Side-chain substitutions in a nanobody designed against a PASTA domain

An exposed leucine on a β-strand anchored the modelled site on the target, a PASTA domain-containing protein from Actinomycetota. Around it lay other nonpolar side chains, a tyrosine and several charged residues. The binder was a 119-residue nanobody (VHH), numbered here sequentially along the chain, as is the target. All structures and effects on binding were obtained by computation, and none was measured.

Target sequence: MANTRVHRLISDGPPIRTWVMPDLGGLGRQRAESWVEDSGFRVTVRQVRITGRPAGTVVGQLPLAGYPIRSNDIVELTVAR

Starting nanobody: QVQLVESGGGLVQPGGSLRLSCAASGFTISDYSMYWVRQAPGKGPEWLSHMGPDGGFIKYTDSVKGRFTISRDNAKNTLYLQMNSLKPDDTAVYYCVAYGGGRGRNTYWGQGTQVTVSS

Modelled complex:
């Protein structure tokens, strides 16, 4: 396609898809990471020390549950250590 | 280098007030969702409040609604938390967090500022 046309609202590439971020709290780290990657998002992990929680438990996330997330966005999991 | 630096913490009596500031450098907060998170000793993080890049979409957790107010000043590249009617249960390290969604934008955490509410 020659780039001589007026730009359309819809780009020449596929539409950007938006999903609703689920609540991953309480999952084990491996399970949460697998869900994130299998869903098409990138994942990073931040660890925090918490008394009385099993190591590897998800205790926080960004984006928060219920918020929009788009393909290739990063999910940051906060995980007990 | 990217930094978020929290300040304004300290020792305060129950019922008192503090105003926390979070100064950002190395990036512009106007493109980020901004969060306040606290962590008391031995407890998990508590996501207190956040706001969207344009200053809207403001939310608070129930434990702080009506007592805490989040705000930002994009011209000063600074996020604020006004904390009123402080209680001993508010004792924690308070962190500023910036989330940009991952399109060339990382998540950034400050080092935290200690707030202690005690008689």
């Amino acid at each position: 396609m020659a780039n001589t046309r007026v730009h359309r609202l819809i780009s020449d590439g596929p539409p950007i898809r938006t999903w609703v971020m689920p609540d991953l709290g309480g999952l084990g780290r491996q399970r949460a990471e697998s869900w994130v990657e299998d869903s098409g998002f990138r994942v990073t992990v931040r660890q925090v020390r918490i008394t009385g929680r099993p190591a590897g438990t998800v205790v926080g996330q960004l984006p928060l549950a219920g918020y929009p997330i788009r393909s290739n966005d990063i999910v940051e999991l906060t995980v007990a250590r | 280098q990217v930094q978020l630096v929290e300040s304004g913490g300290g020792l305060v009596q129950p019922g008192g007030s503090l105003r926390l500031s979070c100064a950002a450098s190395g990036f512009t907060i106007s493109d980020y969702s901004m969060y306040w998170v606290r962590q008391a000793p031995g407890k998990g993080p508590e996501w207190l409040s956040h706001m969207g890049p344009d200053g809207g979409f403001i939310k608070y957790t129930d434990s702080v609604k009506g007592r805490f107010t989040i705000s930002r000043d994009n011209a000063k590249n600074t996020l604020y938390l006004q904390m009123n009617s402080l209680k001993p249960d508010d004792t924690a390290v308070y962190y500023c967090v910036a989330y940009g969604g991952g399109r060339g934008r990382n998540t950034y955490w400050g080092q935290g500022t200690q707030v202690t509410v005690s008689s």

At the start, the nanobody's Y35, W47 and Y99 converged on that leucine, target L62. Nanobody H50 hydrogen-bonded to target Y67, and W109 to target E76. Each trial made its substitutions in the incumbent, the best design so far, and was compared with it.

Trial 1 introduced I29L/G101T. In CDR1, I29 had no steady target contact, while G101 in CDR3 formed a backbone hydrogen bond with target I74. Computed binding went up, and the variant became the incumbent. L29 also stayed clear of the target, and T101 gave up the bond to I74, only grazing target D73. The backbone of nanobody G102 gained a hydrogen bond to D73, while H50 lost its bond to target Y67. Threonine is more constrained than glycine and may have steadied the loop, but this exchange of contacts did not clearly explain the gain.

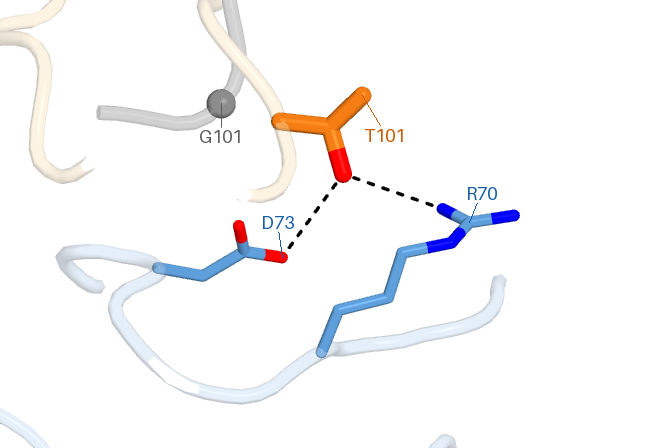
G101T beside target R70 and D73, with the old side chain in gray, the new one in orange and target residues in blue. These views use one predicted model apiece and draw its polar contacts as dashes; some don't hold up in repeat predictions, and the text doesn't count them.

Trial 2 made T101Y/N106L in CDR3, where T101 brushed target D73 and N106 brushed target I74. The variant was a poorer predicted binder. Y101 packed against target P63, P68 and D73 and hydrogen-bonded to the P68 backbone, nanobody W47 gained contact with target G60, and L106 remained marginal. The added contacts did not account for the decline; fitting the large ring may have strained the loop.

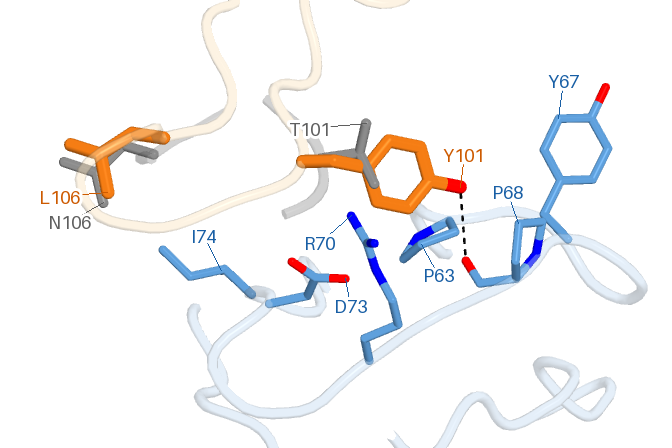
T101Y/N106L with target P63, Y67, P68, R70, D73 and I74.

Trial 3 paired H50K with N106L. The CDR2 histidine rested against target Y67, and N106 lay at the edge of target I74. The pair was computed to be strongly unfavorable, and no reliable complex was obtained. Since a complex had survived N106L in trial 2, the lysine was the likelier cause, perhaps because it put a flexible, charged chain where a flat ring had met the tyrosine.

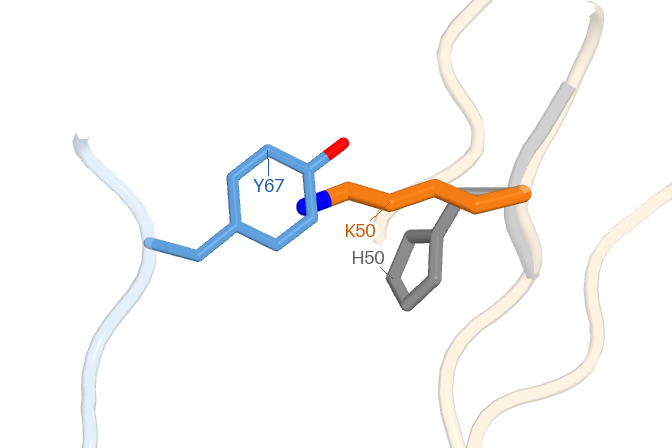
H50K near target Y67, with the variant overlaid on the earlier design's pose.

In trial 4, K59V/R103H replaced a CDR2 lysine that skimmed target Y67 and a CDR3 arginine that skimmed target N72. Computed binding went down. V59 kept the faint contact, whereas H103 had no steady partner. Both substitutions removed a long, charged side chain from the rim, but the small contact changes offered little explanation.

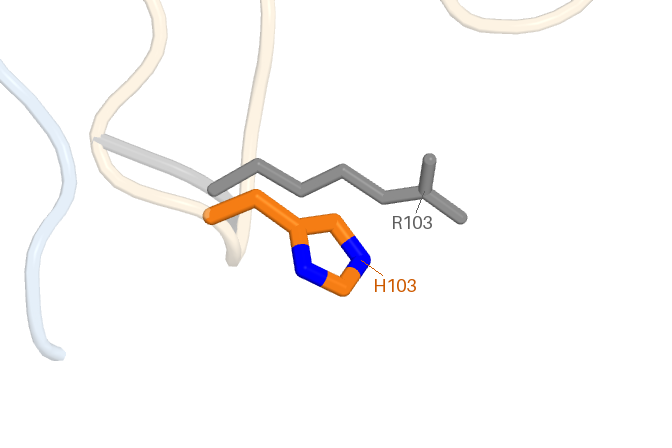
R103H, with no target residue close enough to be drawn.

Trial 5 tested V97L/R103K. V97, at the base of CDR3, only just reached target L62, and R103 only just reached target N72. These substitutions were computed to be unfavorable. The longer L97 packed against L62, and K103 kept both the charge and the slight contact. Leucine may have crowded the nanobody side chains already gathered around L62, although the contacts themselves showed no defect.

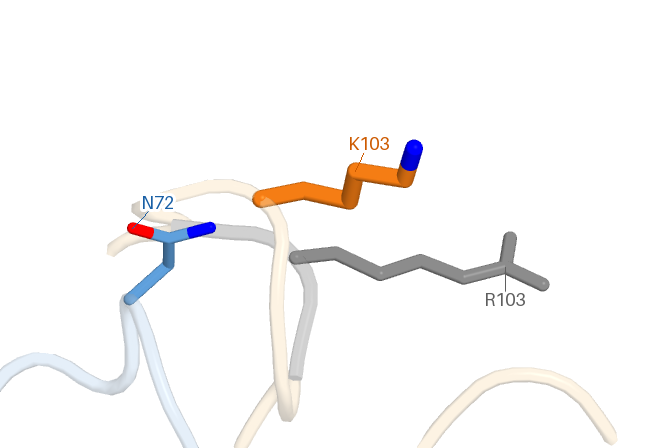
R103K beside target N72.

Trial 6 placed G100R/R105Y in CDR3. G100 had no lasting target contact, and R105 lightly touched target I74. Computed binding fell sharply, leaving no dependable pose. Glycine permits backbone angles that arginine disfavors, so the loop may have lost its shape, although the tyrosine could also have been responsible.

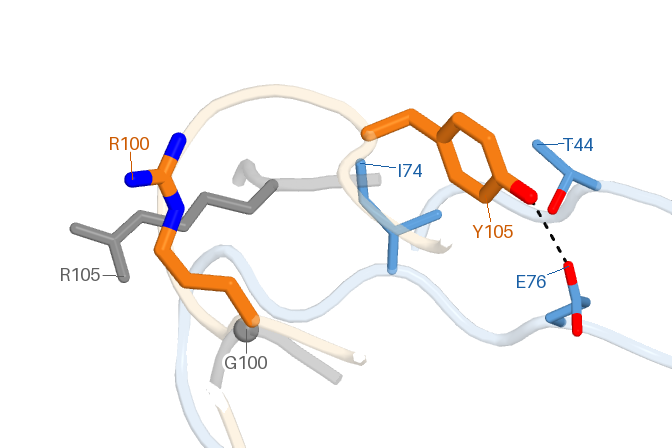
G100R/R105Y with target T44, I74 and E76.

Trial 7 combined Y99I with R105Q. Y99 in CDR3 lay against target L62, P63 and I74 and hydrogen-bonded to the I74 backbone, while R105 had only a glancing contact with I74. The result was a much poorer predicted binder that could not be placed with confidence. Isoleucine is nonpolar but lacks the tyrosine's reach, flat face and hydroxyl, which probably mattered more than the change at the peripheral arginine.

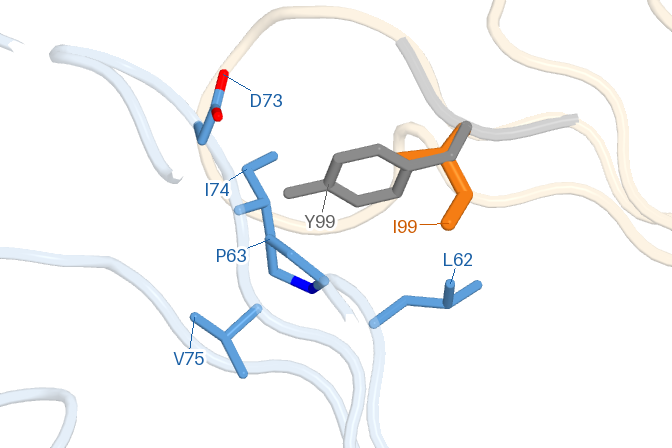
Y99I near target L62, P63 and I74, with the variant overlaid on the earlier design's pose.

In trial 8, H50G/Y99S exchanged the ring that met target Y67 and the ring that covered target L62, P63 and I74. The combination was computed to be highly unfavorable, with no trustworthy binding geometry. Both replacements were small and presumably left gaps, and a serine hydroxyl sits too close to its own backbone to stand in for that of tyrosine.

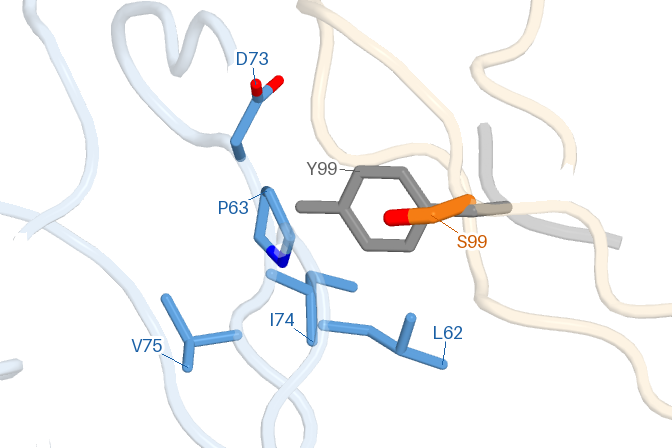
Y99S with target L62, P63, D73, I74 and V75.

Trial 9 made K59I/Y99D, altering the lysine at the fringe of target Y67 and the tyrosine bonded to the backbone of target I74. Computed binding dropped steeply, and the model found no convincing complex. Aspartate would have brought a charge to the nonpolar L62 and P63 of the target, near its acidic D73, a plausible cost on top of losing the ring.

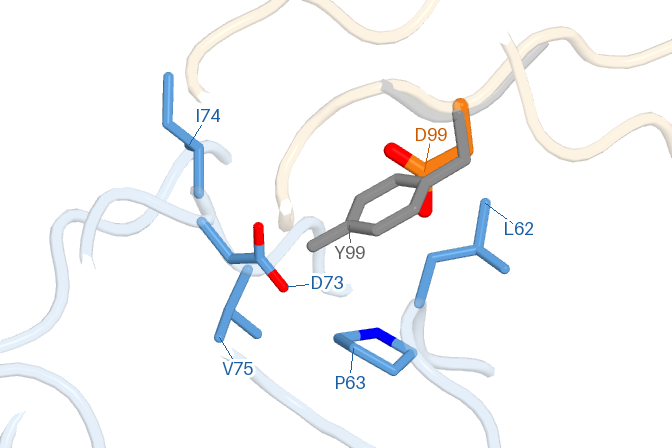
Y99D near target L62, P63, D73 and I74, with the variant overlaid on the earlier design's pose.

Trial 10 introduced Y35E/G104L. Y35 in CDR1 packed against target L62, L64 and Y67, and G104 in CDR3 grazed target R42. This variant was a far poorer predicted binder and lacked a reliable pose. Burying a carboxylate against leucines is costly, so glutamate probably suited the patch badly. The leucine in the loop may have added to the loss.

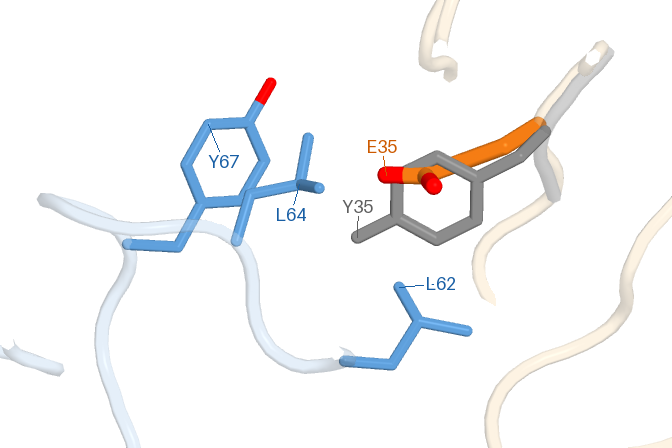
Y35E near target L62, L64 and Y67, with the variant overlaid on the earlier design's pose.

Trial 11 tested Y35W/T107I. Y35 covered target L62, L64 and Y67, while T107 in CDR3 leaned on target E76. The pair was computed to be favorable and was carried forward. W35 kept the same partners with a broader ring, and I107 reached target L62 and I74 as well as E76, although nanobody H50 no longer packed against Y67. Isoleucine retains threonine's branched shape while replacing its hydroxyl with hydrocarbon. Fuller burial of the nonpolar patch was the likely benefit, but the substitutions could not be credited separately.

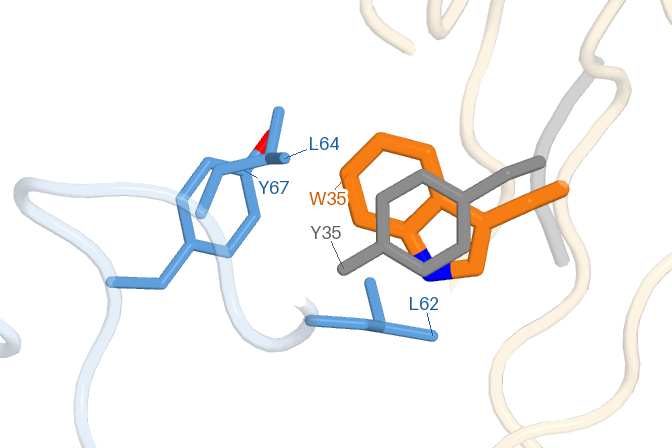
Y35W with target L62, L64 and Y67.

Trial 12 made Y99L/R105Q in the new incumbent. Y99 retained its contacts with target L62, P63 and I74, and the R105 backbone now hydrogen-bonded to target R42. Computed binding went down by a wide margin, and no pose was credible. As in trial 7, an aliphatic side chain apparently could not replace the tyrosine, though both trials also carried R105Q.

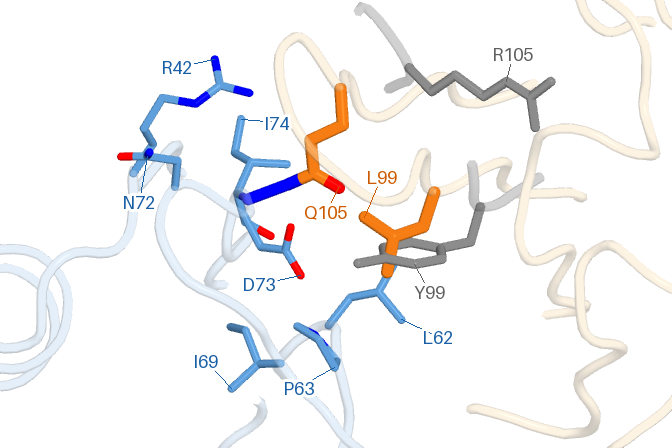
Y99L/R105Q with target R42, L62, P63, N72 and I74.

In trial 13, R103H/R105D changed the CDR3 arginine that lay against target N72 and the one whose backbone bonded to target R42. The outcome was a much poorer predicted binder with no well-defined complex. R103H had left a complex intact in trial 4, in an earlier incumbent, which pointed tentatively to R105D. Aspartate might have been expected to suit R42, but the large shift in charge may have rearranged the loop.

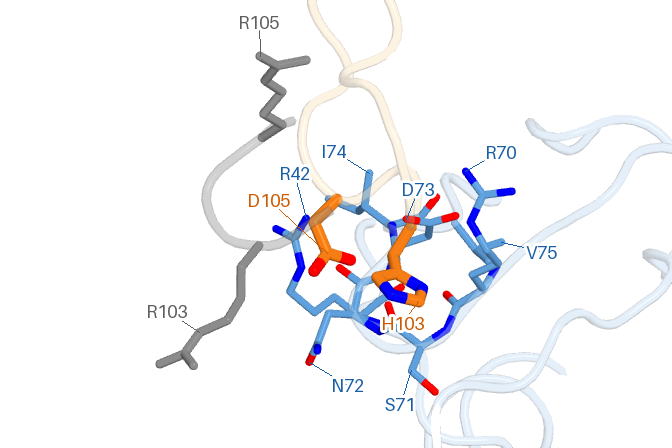
R103H/R105D near target R42, N72, D73 and I74, with the variant overlaid on the earlier design's pose.

Trial 14 paired T101N with I107F. T101 made light contact with target R70 and D73, and I107 sat against target L62, I74 and E76. The substitutions were computed to be strongly unfavorable, and the binding mode became uncertain. Phenylalanine may have been too bulky for the space that isoleucine filled, or the asparagine may have loosened the loop.

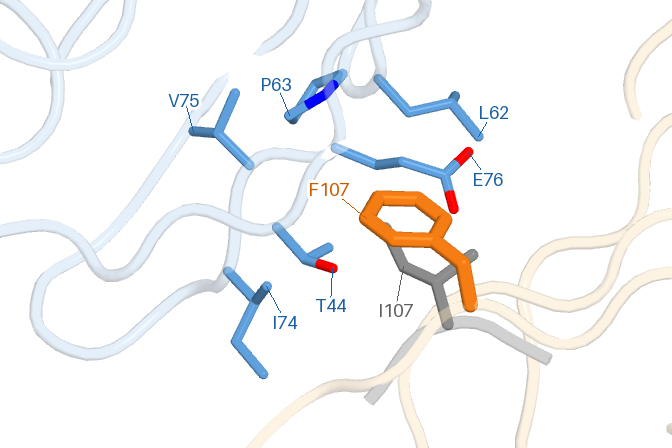
I107F with target L62, P63, I74 and E76.

Trial 15 introduced Y99F/G104H at the tyrosine bonded to the backbone of target I74 and the glycine that brushed target R42. Computed binding declined severely, without a dependable pose. Phenylalanine keeps the ring and lacks only the hydroxyl, which suggested that the hydrogen bond mattered. However, a bulky residue at position 104 had also accompanied the loss in trial 10, so the hydroxyl's role was not isolated.

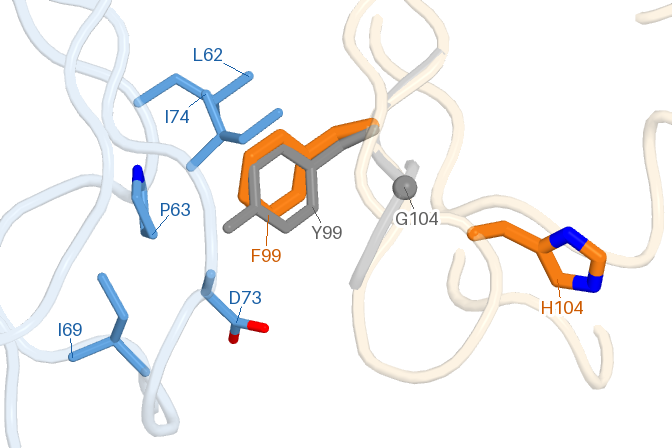
Y99F/G104H with target L62, P63, I69, D73 and I74.

Trial 16 tested Y99N/N106V. Y99 spanned target L62, P63 and I74, and N106 in this incumbent hydrogen-bonded to target R42. The variant was a far poorer predicted binder, for which no reliable structure of the complex emerged. Asparagine can donate a hydrogen bond but is short and covers little nonpolar surface, while a valine side chain cannot bond to R42. Either loss could have contributed.

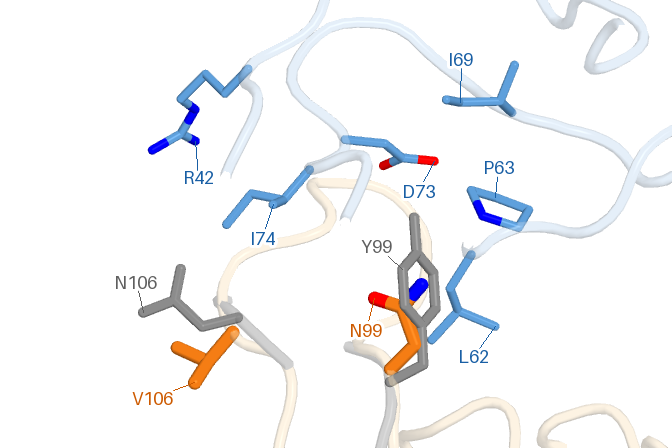
Y99N/N106V with target R42, L62, P63 and I74.

Trial 17 made G52S/G104S. G52 in CDR2 had no steady target contact, and G104 lay at the edge of target R42. Computed binding rose, and this variant replaced the incumbent. Neither serine held a contact with the target, but the surrounding CDR3 contacts changed. The nanobody's G102 backbone lost its hydrogen bonds to target R42 and D73, and the R105 backbone lost its bond to R42. R105 instead packed against R42, despite their like charges, and hydrogen-bonded to the backbone of target N72. The benefit was probably indirect, with a small side chain biasing loop shape where larger ones may not have fitted.

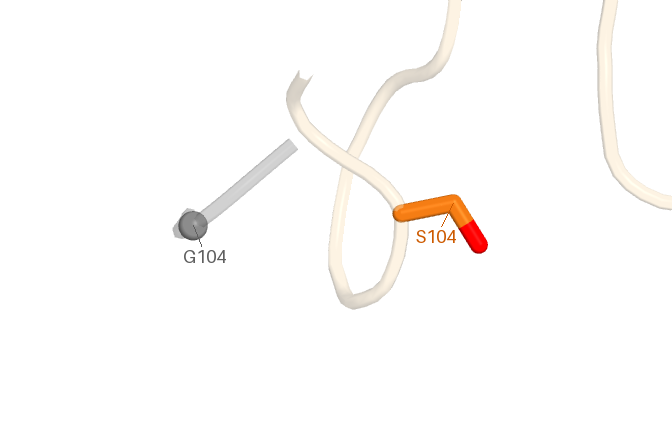
G104S, with the earlier nanobody overlaid on the new pose and no target residue close enough to be drawn.

In trial 18, Y99R/G102W replaced the tyrosine on target L62, P63 and I74 and a glycine that now only grazed target D73. The pair was computed to be very unfavorable and gave no credible pose. Arginine has length and hydrogen-bond donors but would have brought charge onto a nonpolar surface, and tryptophan may have distorted the loop.

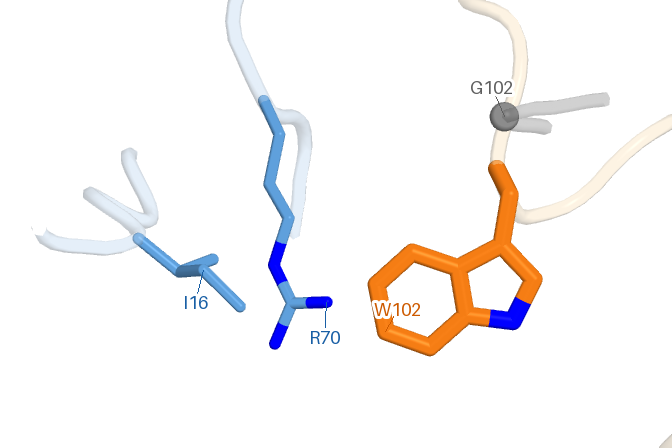
G102W near target I16 and R70, with the variant overlaid on the earlier design's pose.

Trial 19 combined V97S with Y99M. V97 just reached target L62, and Y99 both covered that residue and bonded to the backbone of target I74. Computed binding went down markedly, and the complex could not be modelled with confidence. Methionine offers neither a rigid ring nor a hydroxyl, and serine probably weakened the nonpolar support at the base of CDR3.

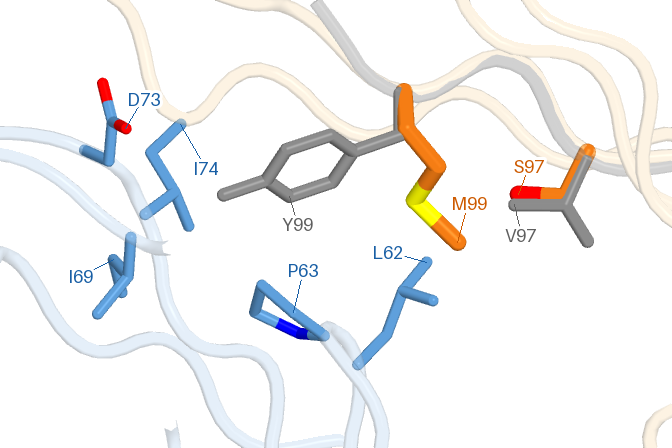
V97S/Y99M near target L62, P63 and I74, with the variant overlaid on the earlier design's pose.

The best design overall was that of trial 17, carrying I29L/Y35W/G52S/G101T/G104S/T107I. It was a far better predicted binder than the starting nanobody, and its interface was modelled with confidence.

Final nanobody: QVQLVESGGGLVQPGGSLRLSCAASGFTLSDYSMWWVRQAPGKGPEWLSHMSPDGGFIKYTDSVKGRFTISRDNAKNTLYLQMNSLKPDDTAVYYCVAYGTGRSRNIYWGQGTQVTVSS

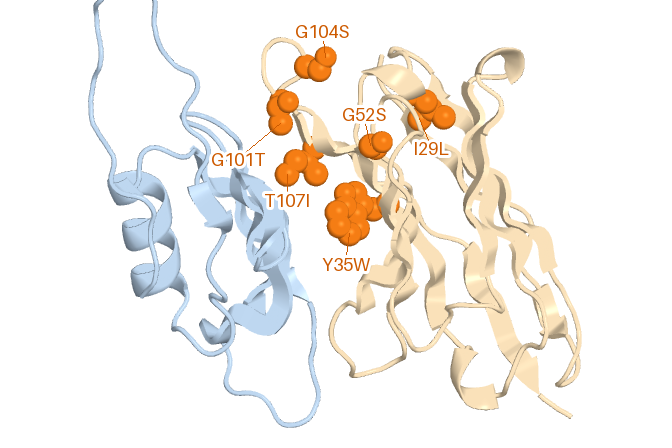
The whole final complex, with the target in pale blue, the nanobody in pale orange and side chains that differ from the start as orange spheres.

The predictions favored broad, uncharged side chains over the target's L62, L64 and Y67, supplied by nanobody W35 and W47, with H50 again resting on Y67 in the final model. They favored tyrosine at position 99, covering target L62, P63 and I74 and bonding to the I74 backbone. Every variant lacking it lost a reliable pose, although each carried a second substitution. Position 107 appeared to suit a branched aliphatic residue against target I74 and E76. The framework completed the interface, with Q39 on target V48, G42 backbone-bonded to target T51, P45 on target T78, and W109 against target R46 and E76, though these positions were never varied.

Within CDR3, the predictions favored small residues (G100, T101, G102 and S104), along with retention of V97 and the arginines at 103 and 105. With the caveat that substitutions always came in pairs, they argued against charge at nanobody positions 35, 50 and 99, an aromatic ring at 107, and bulky side chains in the glycine-rich stretch, even where these added contacts.